Researcher: The target is a bacterial hemerythrin-like domain-containing protein: MLNRLMRDHKHIAILLKILNKKRILLESGESVNFNLVRDIVEYMQSYAEHSHHPLEDVIYDYCLDKYPDLPRLARLNEEHQQLVASSASLMSTLNLILNDVVVAKEKLIGDLSGYVSAQEAHMLFEERELFPILANDLKDEDWHEINERCLNKLMDDPLFSDDDNQLFDELRNYLSLSD

The starting minibinder is: SSHLRRLRQLSLPLRALYIIDEFLEAIREEADDGDDDGEEDEEMEEYYQEILERRERIAAAYLRLMAAQ

Modelled complex:
């Protein structure tokens, strides 16, 4: 589980750098592919918010039950909720632009800047305050229990999964049924 | 609306390929700006090659799926 969370953070960190580069281009008045930006934010909404964060929330709750003297982790669930609100605002702005609704550039720049900064700060907090506990303090029996609680929150990463069959199985089945 | 849903599903591998291409570019830009430590360069190159292999698998699977149309 920890290796999965660390790998998710590595991928998300690079995606955030891409979003920040697009924000800088917007500030300079240069052309930006808004479909690409929307697709990256959609990945954040689908994978980060529906698998990565729920897995972290299970782990957080387990650690608080086992180690009740870790109150500095209390903000984790709140930050996940704030990130959901931030990505929803960003996606709403992108959808307006992609449907040819006039939107001030400052609104999109603000949404991008706010989301990128909040997500980076959130991941740094977890890497500094949570991941060392996971690496050093949890034993195999803890991970067995955590993995059992996480079974229904695991989803394949649509961009970075090692199992490509899931990406294309639905398309193959859909094409077979469309006769 | 089922036609629009079908069209969106067919575009999923292409949307993934566009993101992964930007992702590969971002990895290269980060390597160019870092200090040259031979071990860190080797790890970054291994990561780049891992992502590139995934890109090629997606592209090949997409082409096979389209050829089966």
């Amino acid at each position: 589980m920890l290796n999965r969370l660390m790998r998710d953070h590595k991928h998300i960190a690079i995606l955030l750098k891409i979003l920040n580069k697009k924000r800088i281009l917007l500030e300079s008045g240069e052309s930006v592919n808004f479909n690409l930006v929307r697709d990256i934010v959609e990945y954040m909404q689908s994978y980060a918010e529906h698998s990565h964060h729920p897995l972290e929330d299970v782990i957080y709750d387990y650690c608080l039950d086992k180690y009740p003297d870790l109150p500095r982790l209390a903000r984790l669930n709140e930050e996940h909720q704030q990130l959901v609100a931030s990505s929803a605002s960003l996606m709403s702005t992108l959808n307006l632009i992609l449907n040819d609704v006039v939107v001030a550039k400052e609104k999109l720049i603000g949404d991008l800047s706010g989301y990128v900064s909040a997500q980076e700060a959130h991941m740094l907090f977890e890497e500094r305050e949570l991941f060392p506990i996971l690496a050093n303090d949890l034993k195999d029996e803890d991970w067995h229990e955590i993995n059992e609680r996480c079974l229904n929150k695991l989803m394949d990463d649509p961009l970075f999964s090692d199992d490509d069959n899931q990406l294309f199985d639905e398309l193959r089945n859909y094409l077979s049924l469309s006769d | 609306s089922s036609h629009l849903r079908r069209l969106r599903q067919l575009s999923l591998p292409l949307r993934a390929l566009y993101i992964i291409d930007e992702f590969l570019e971002a990895i290269r830009e980060e390597a160019d700006d870092g200090d040259d430590d031979g071990e860190e360069d080797e790890e970054m190159e291994e990561y780049y090659q891992e992502i590139l292999e995934r890109r090629e698998r997606i592209a090949a699977a997409y082409l096979r799926l389209m050829a089966a149309q």

Modeller: All structures and binding outcomes here are computed predictions, not measurements.

Researcher: Is p.Ser2Asn/p.Glu22Asp/p.Arg54Met in the binder favourable for binding?

Modeller: It is predicted to be strongly unfavourable. Originally, binder Ser2 makes no stable contact, first-helix Glu22 pairs with target Lys22, and second-helix Arg54 bonds to target Asp164 and the Leu159 and Ser161 backbone. Methionine cannot replace those polar bonds, but the mutant cannot be placed reliably, so the cause is uncertain.

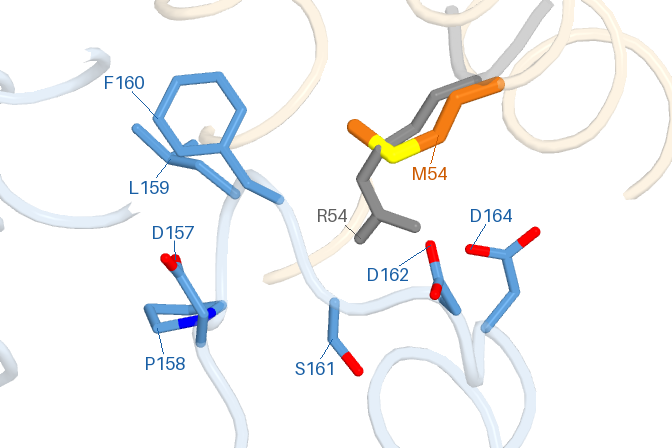
Binder p.Arg54Met is overlaid on the earlier pose, old side chain gray and new orange, with target residues including Leu159, Ser161 and Asp164 blue. Only one of the repeated predictions is pictured each time, with dashes for its possible hydrogen bonds; the text follows the consensus of the predictions, so the two can differ.

Researcher: How does p.Leu10Lys/p.Arg15Ser/p.Glu22Thr compare with the starting design?

Modeller: It binds more weakly in the prediction. In the binder's first helix, Lys10 gains a backbone hydrogen bond with target Tyr174, but position 15 loses salt bridges to target Asp39 and Glu42, and position 22 its bridge to Lys22. Those losses may outweigh the gain.

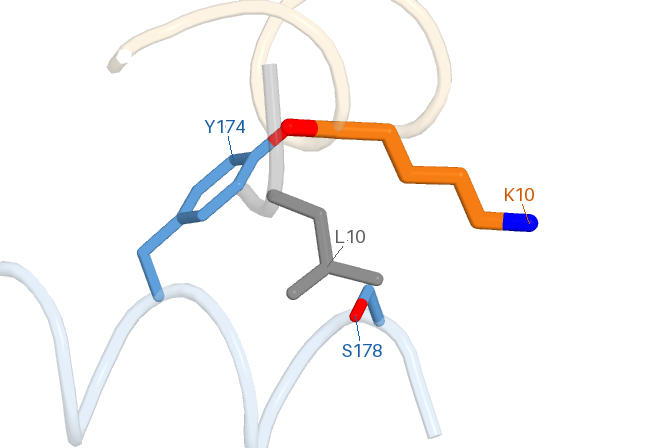
Binder p.Leu10Lys appears near target Tyr174 and Ser178, with the old binder overlaid on the new pose.

Researcher: Suppose p.Leu10Ile/p.Pro13Ala were introduced. What would happen?

Modeller: Binding would be expected to improve, making this the current lead. Binder position 10 loses its faint contacts, and Ala13 only grazes target Leu171, where proline packed. The contacts don't explain the gain; removing proline may steady the first helix.

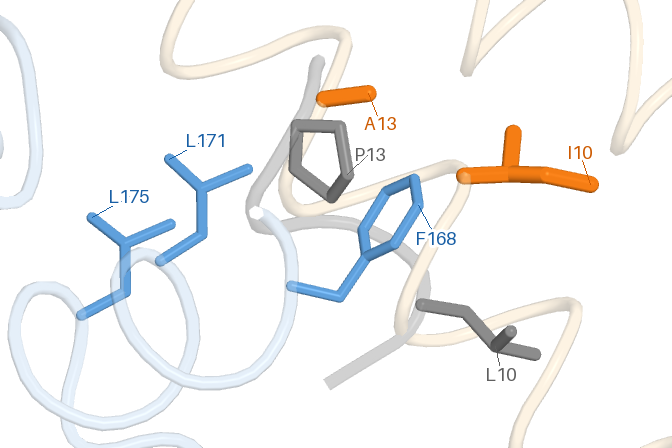
Binder p.Leu10Ile/p.Pro13Ala is shown with target Phe168, Leu171 and Leu175.

Researcher: Does p.Gln9Trp/p.Glu22Tyr sacrifice binding strength?

Modeller: Yes, predicted strength falls sharply. First-helix Trp9 adds packing against target Leu167, Glu170 and Leu171, but binder Tyr22 loses the bridge to target Lys22 and contact with Ile18. Extra bulk apparently cannot compensate.

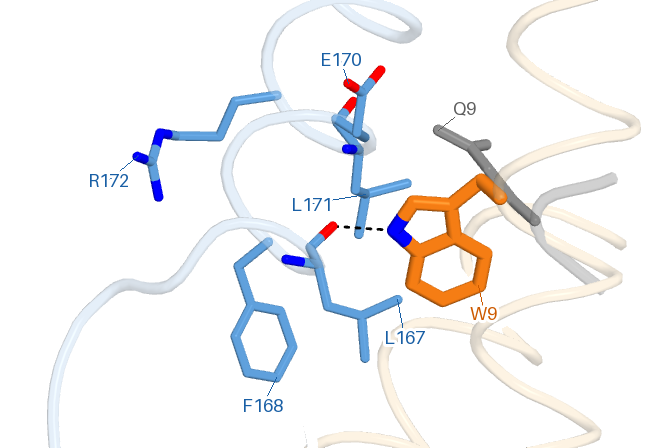
Binder p.Gln9Trp is shown with target Leu167, Glu170 and Leu171.

Researcher: Is p.Ala26Gly/p.Glu50Ile/p.Arg57Tyr favourable or unfavourable?

Modeller: Very unfavourable, as modelled. Binder Gly26 loses target Ile18 and may loosen the first helix. On the second, Ile50 drops a salt bridge to target Arg7, while Tyr57 trades a bond to the target's Asp162 backbone for packing against Leu167 and Phe168. Any of these could contribute.

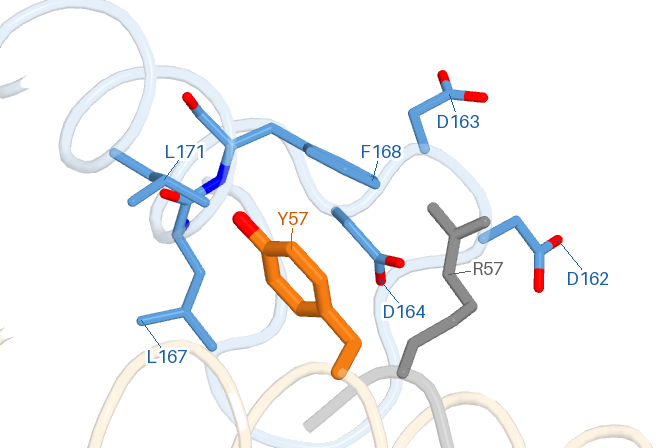
Binder p.Arg57Tyr is shown with target Asp162, Leu167 and Phe168.

Researcher: How does p.Arg8Tyr/p.Glu29Gln/p.Glu30Val bind compared with the current lead?

Modeller: More weakly, by prediction. Along the binder's first helix, Tyr8 newly reaches target Arg172 and Val30 lies against target Lys17, Ile18 and Lys21. However, the replaced glutamates paired with those two lysines, suggesting this patch prefers acidic partners.

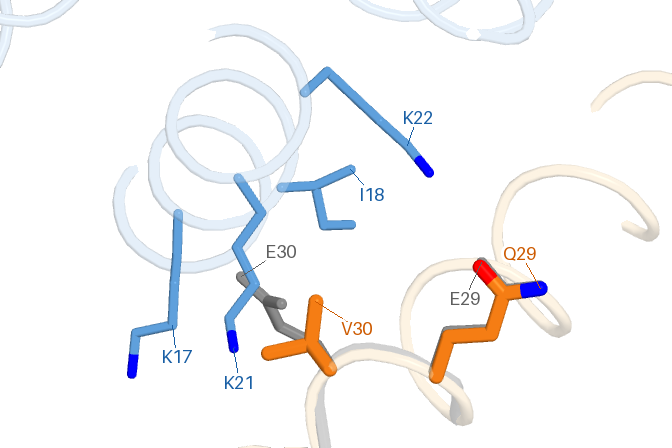
Binder p.Glu29Gln/p.Glu30Val appears near target Lys17, Ile18, Lys21 and Lys22, with the old binder overlaid on the new pose.

Researcher: What would happen with p.Leu12Ile/p.Arg15Glu?

Modeller: Predicted binding would weaken. First-helix Ile12 turns light contact into packing against target Leu171 and Leu175. Binder Glu15, though, loses arginine's salt bridges and puts negative charge beside target Asp39, a plausible source of repulsion.

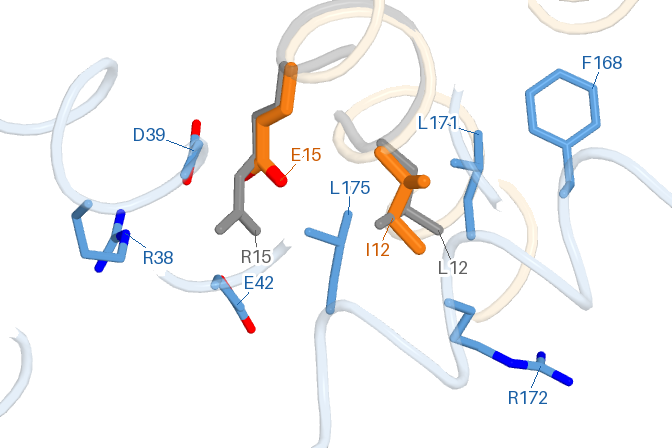
Binder p.Leu12Ile/p.Arg15Glu is shown with target Asp39, Glu42, Leu171 and Leu175.

Researcher: Does p.Tyr18Phe/p.Glu29Leu/p.Arg54Lys cost any strength?

Modeller: No, computed strength is preserved, and the current lead stays. First-helix position 18 still grazes target Leu36, and binder Leu29 gives up the bridge to target Lys21, which seems dispensable. Binder Lys54 keeps the bond to the target's Ser161 backbone and pairs with Asp164, plausibly standing in for arginine.

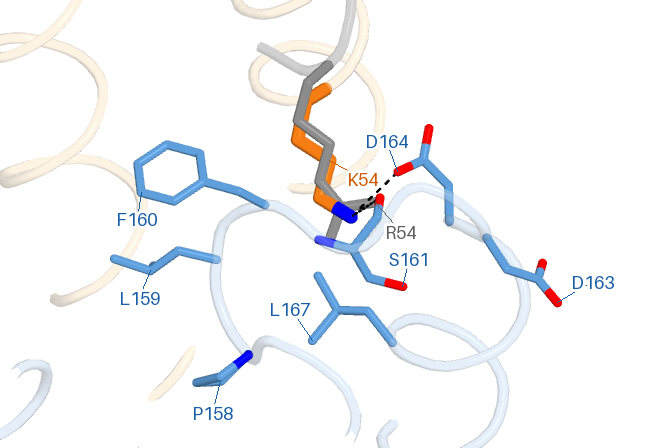
Binder p.Arg54Lys is shown with target Leu159, Ser161 and Asp164.

Researcher: Is p.Phe23Ala/p.Ile58Val/p.Ala61Leu favourable or unfavourable?

Modeller: Neither; it is predicted neutral and isn't kept. First-helix Ala23 loses the ring's packing against target His11, Ile14, Leu15 and Phe160. Second-helix Val58 and Leu61 both gain contact with target Leu167, possibly offsetting that loss.

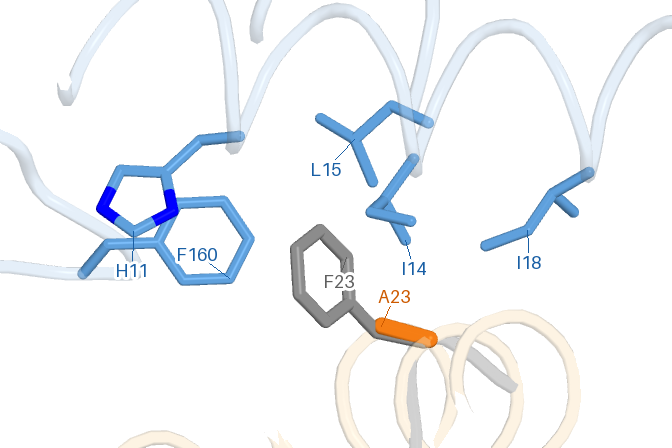
Binder p.Phe23Ala is shown with target His11, Ile14, Leu15, Ile18 and Phe160.

Researcher: How does the p.Leu12Trp/p.Arg54Phe mutant compare?

Modeller: Its modelled binding is far weaker. Binder Trp12 rests against target Phe168 and Arg172, and binder Phe54 against target Phe160 and Ser161. Arginine's hydrogen bonds to this target loop disappear, and its backbone probably wants a donor that phenylalanine lacks.

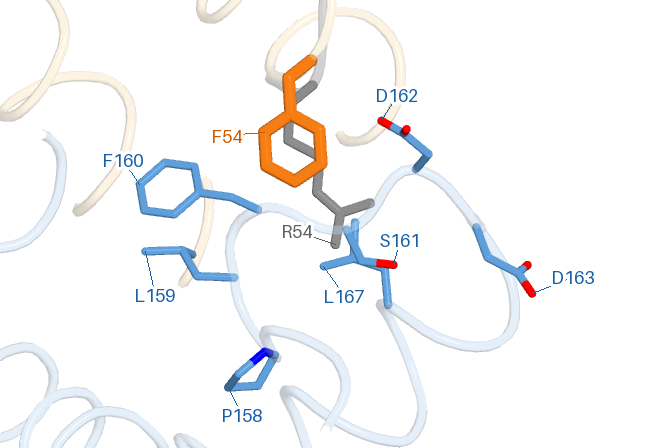
Binder p.Arg54Phe is shown with target Leu159, Phe160 and Ser161.

Researcher: Suppose the binder carried p.Leu12Phe/p.Glu22Asp. What then?

Modeller: Little change is expected, so the current lead stands. Binder Phe12 packs more widely, against target Pro158, Leu171, Tyr174 and Leu175, without evident benefit. Binder Asp22 loses target Leu36 but retains the Lys22 bridge, suggesting that charge matters more than length there.

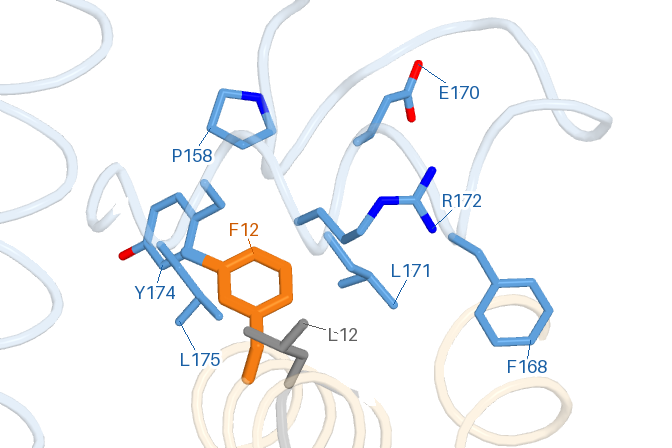
Binder p.Leu12Phe is shown with target Pro158, Leu171, Tyr174 and Leu175.

Researcher: Does p.Ala26Leu/p.Glu50Asp sacrifice strength?

Modeller: No, predicted strength holds, though neither mutation is adopted. Binder Leu26 extends contact from target Ile18 to Ile14 and Lys17. Binder Asp50 loses the bridge to target Arg7, which is either minor or offset by that packing.

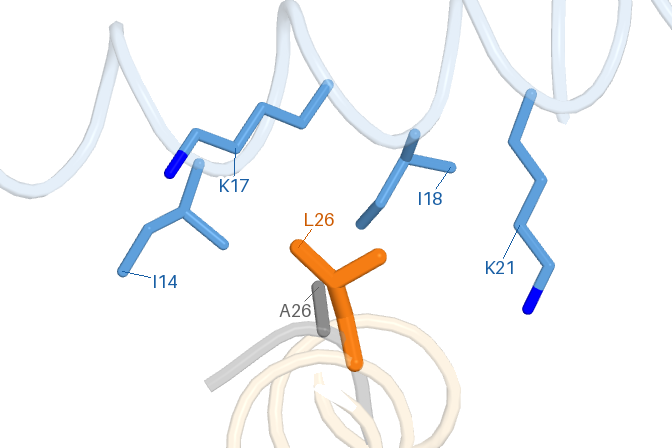
Binder p.Ala26Leu is shown with target Ile14, Lys17 and Ile18.

Researcher: Is p.Glu50Ala/p.Ile58Lys favourable?

Modeller: Unfavourable, according to the prediction. Binder Ala50 loses the bridge to target Arg7, while binder Lys58 gains a hydrogen bond to the target's Pro158 backbone. Since losing that bridge is tolerated in the previous mutant, placing charge near target Leu159 and Leu167 may be the problem.

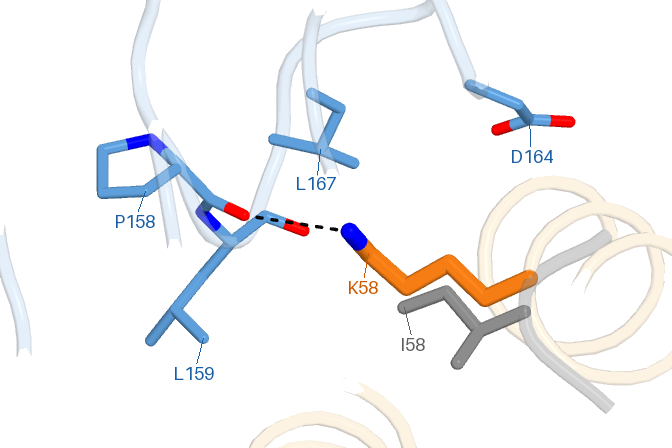
Binder p.Ile58Lys is shown with target Pro158, Leu159, Asp164 and Leu167.

Researcher: How does p.Ala16Met/p.Ile20Tyr/p.Ala26Val compare with the current lead?

Modeller: It is predicted to bind more tightly and becomes the current lead. First-helix positions 16 and 20 previously only skimmed the target. Now Met16 nestles against target Leu159 and Phe168, and Tyr20 hydrogen-bonds to that leucine's backbone, a bond binder Arg54 relinquishes. Binder Val26 exchanges target Ile18 for Ile14 and Lys17. Fuller hydrophobic packing with the backbone still satisfied may explain the gain, but no single mutation can be credited.

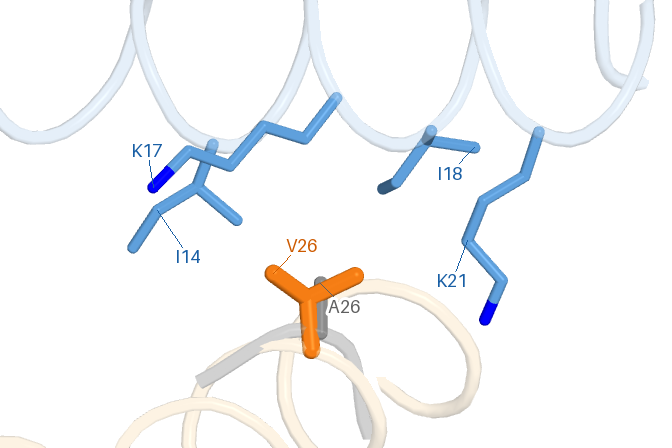
Binder p.Ala26Val is shown with target Ile14, Lys17 and Ile18.

Researcher: What would adding p.Ser2Arg/p.Ala13Tyr do?

Modeller: Very little to predicted binding, so it isn't kept. Binder position 2 remains unengaged, while Tyr13 presses against target Leu171, which alanine only brushed. That contact seems to add little.

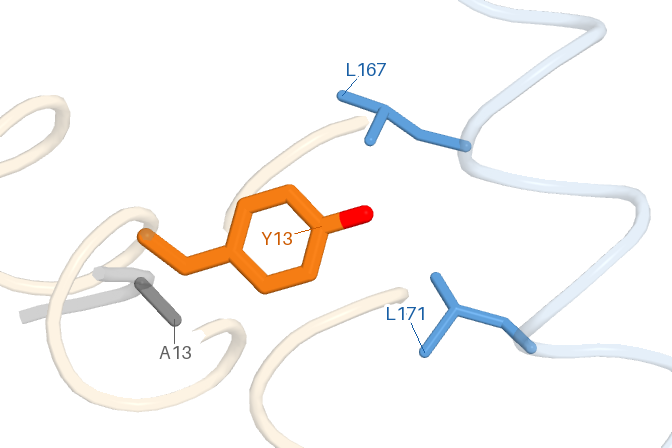
Binder p.Ala13Tyr is shown with target Leu167 and Leu171.

Researcher: Does p.Ser2Arg/p.Ala68Gln give up any strength?

Modeller: No, computed strength is about the same, and the current lead stays. These positions near the binder's ends make no lasting target contact before or after, which fits the result.

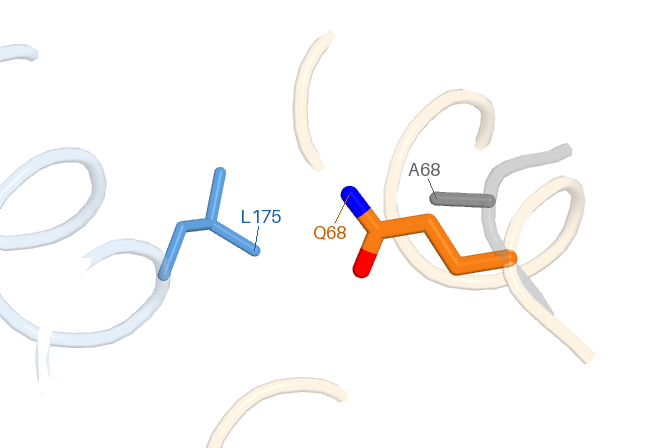
Binder p.Ala68Gln is shown with target Leu175.

Researcher: Which design is best overall?

Modeller: The one carrying p.Leu10Ile/p.Pro13Ala/p.Ala16Met/p.Ile20Tyr/p.Ala26Val, which is predicted to bind better than the start, with a confidently modelled interface: SSHLRRLRQISLALRMLYIYDEFLEVIREEADDGDDDGEEDEEMEEYYQEILERRERIAAAYLRLMAAQ

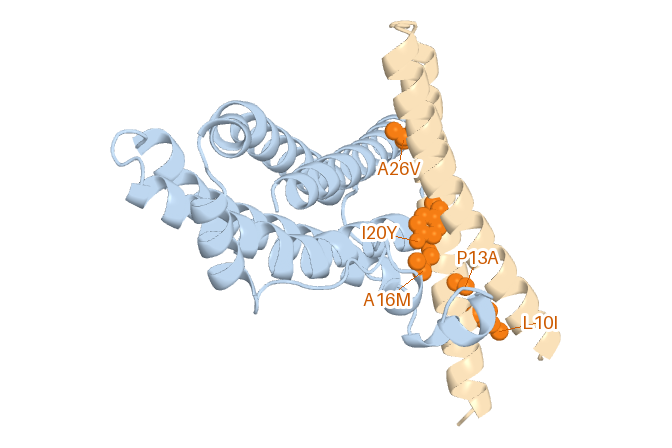
The final complex shows the target pale blue, the binder pale orange and side chains differing from the start as orange spheres.

Researcher: What does this target want from a binder?

Modeller: The mutations come in groups, so each preference is an inference. The predictions favour matched charges on the binder's first helix: Arg15 facing target Asp39 and Glu42, an acid at 22 facing target Lys22, and possibly Glu30 facing target Lys17. They favour hydrogen-bond donors for the target's Leu159 to Ser161 backbone, supplied by binder Tyr20 and arginine or lysine at 54.

They also favour hydrophobic packing from binder Met16 and Val26, and alanine over proline at 13. Binder Ile19 and Phe23 pack broadly too, although losing Phe23 is tolerated alongside new packing elsewhere.

The predictions argue against removing the charge at binder position 15 or 22, nonpolar residues at 54, glycine at 26 and lysine at 58. Added aromatic bulk does not appear to repay the loss of the key salt bridges or backbone bonds.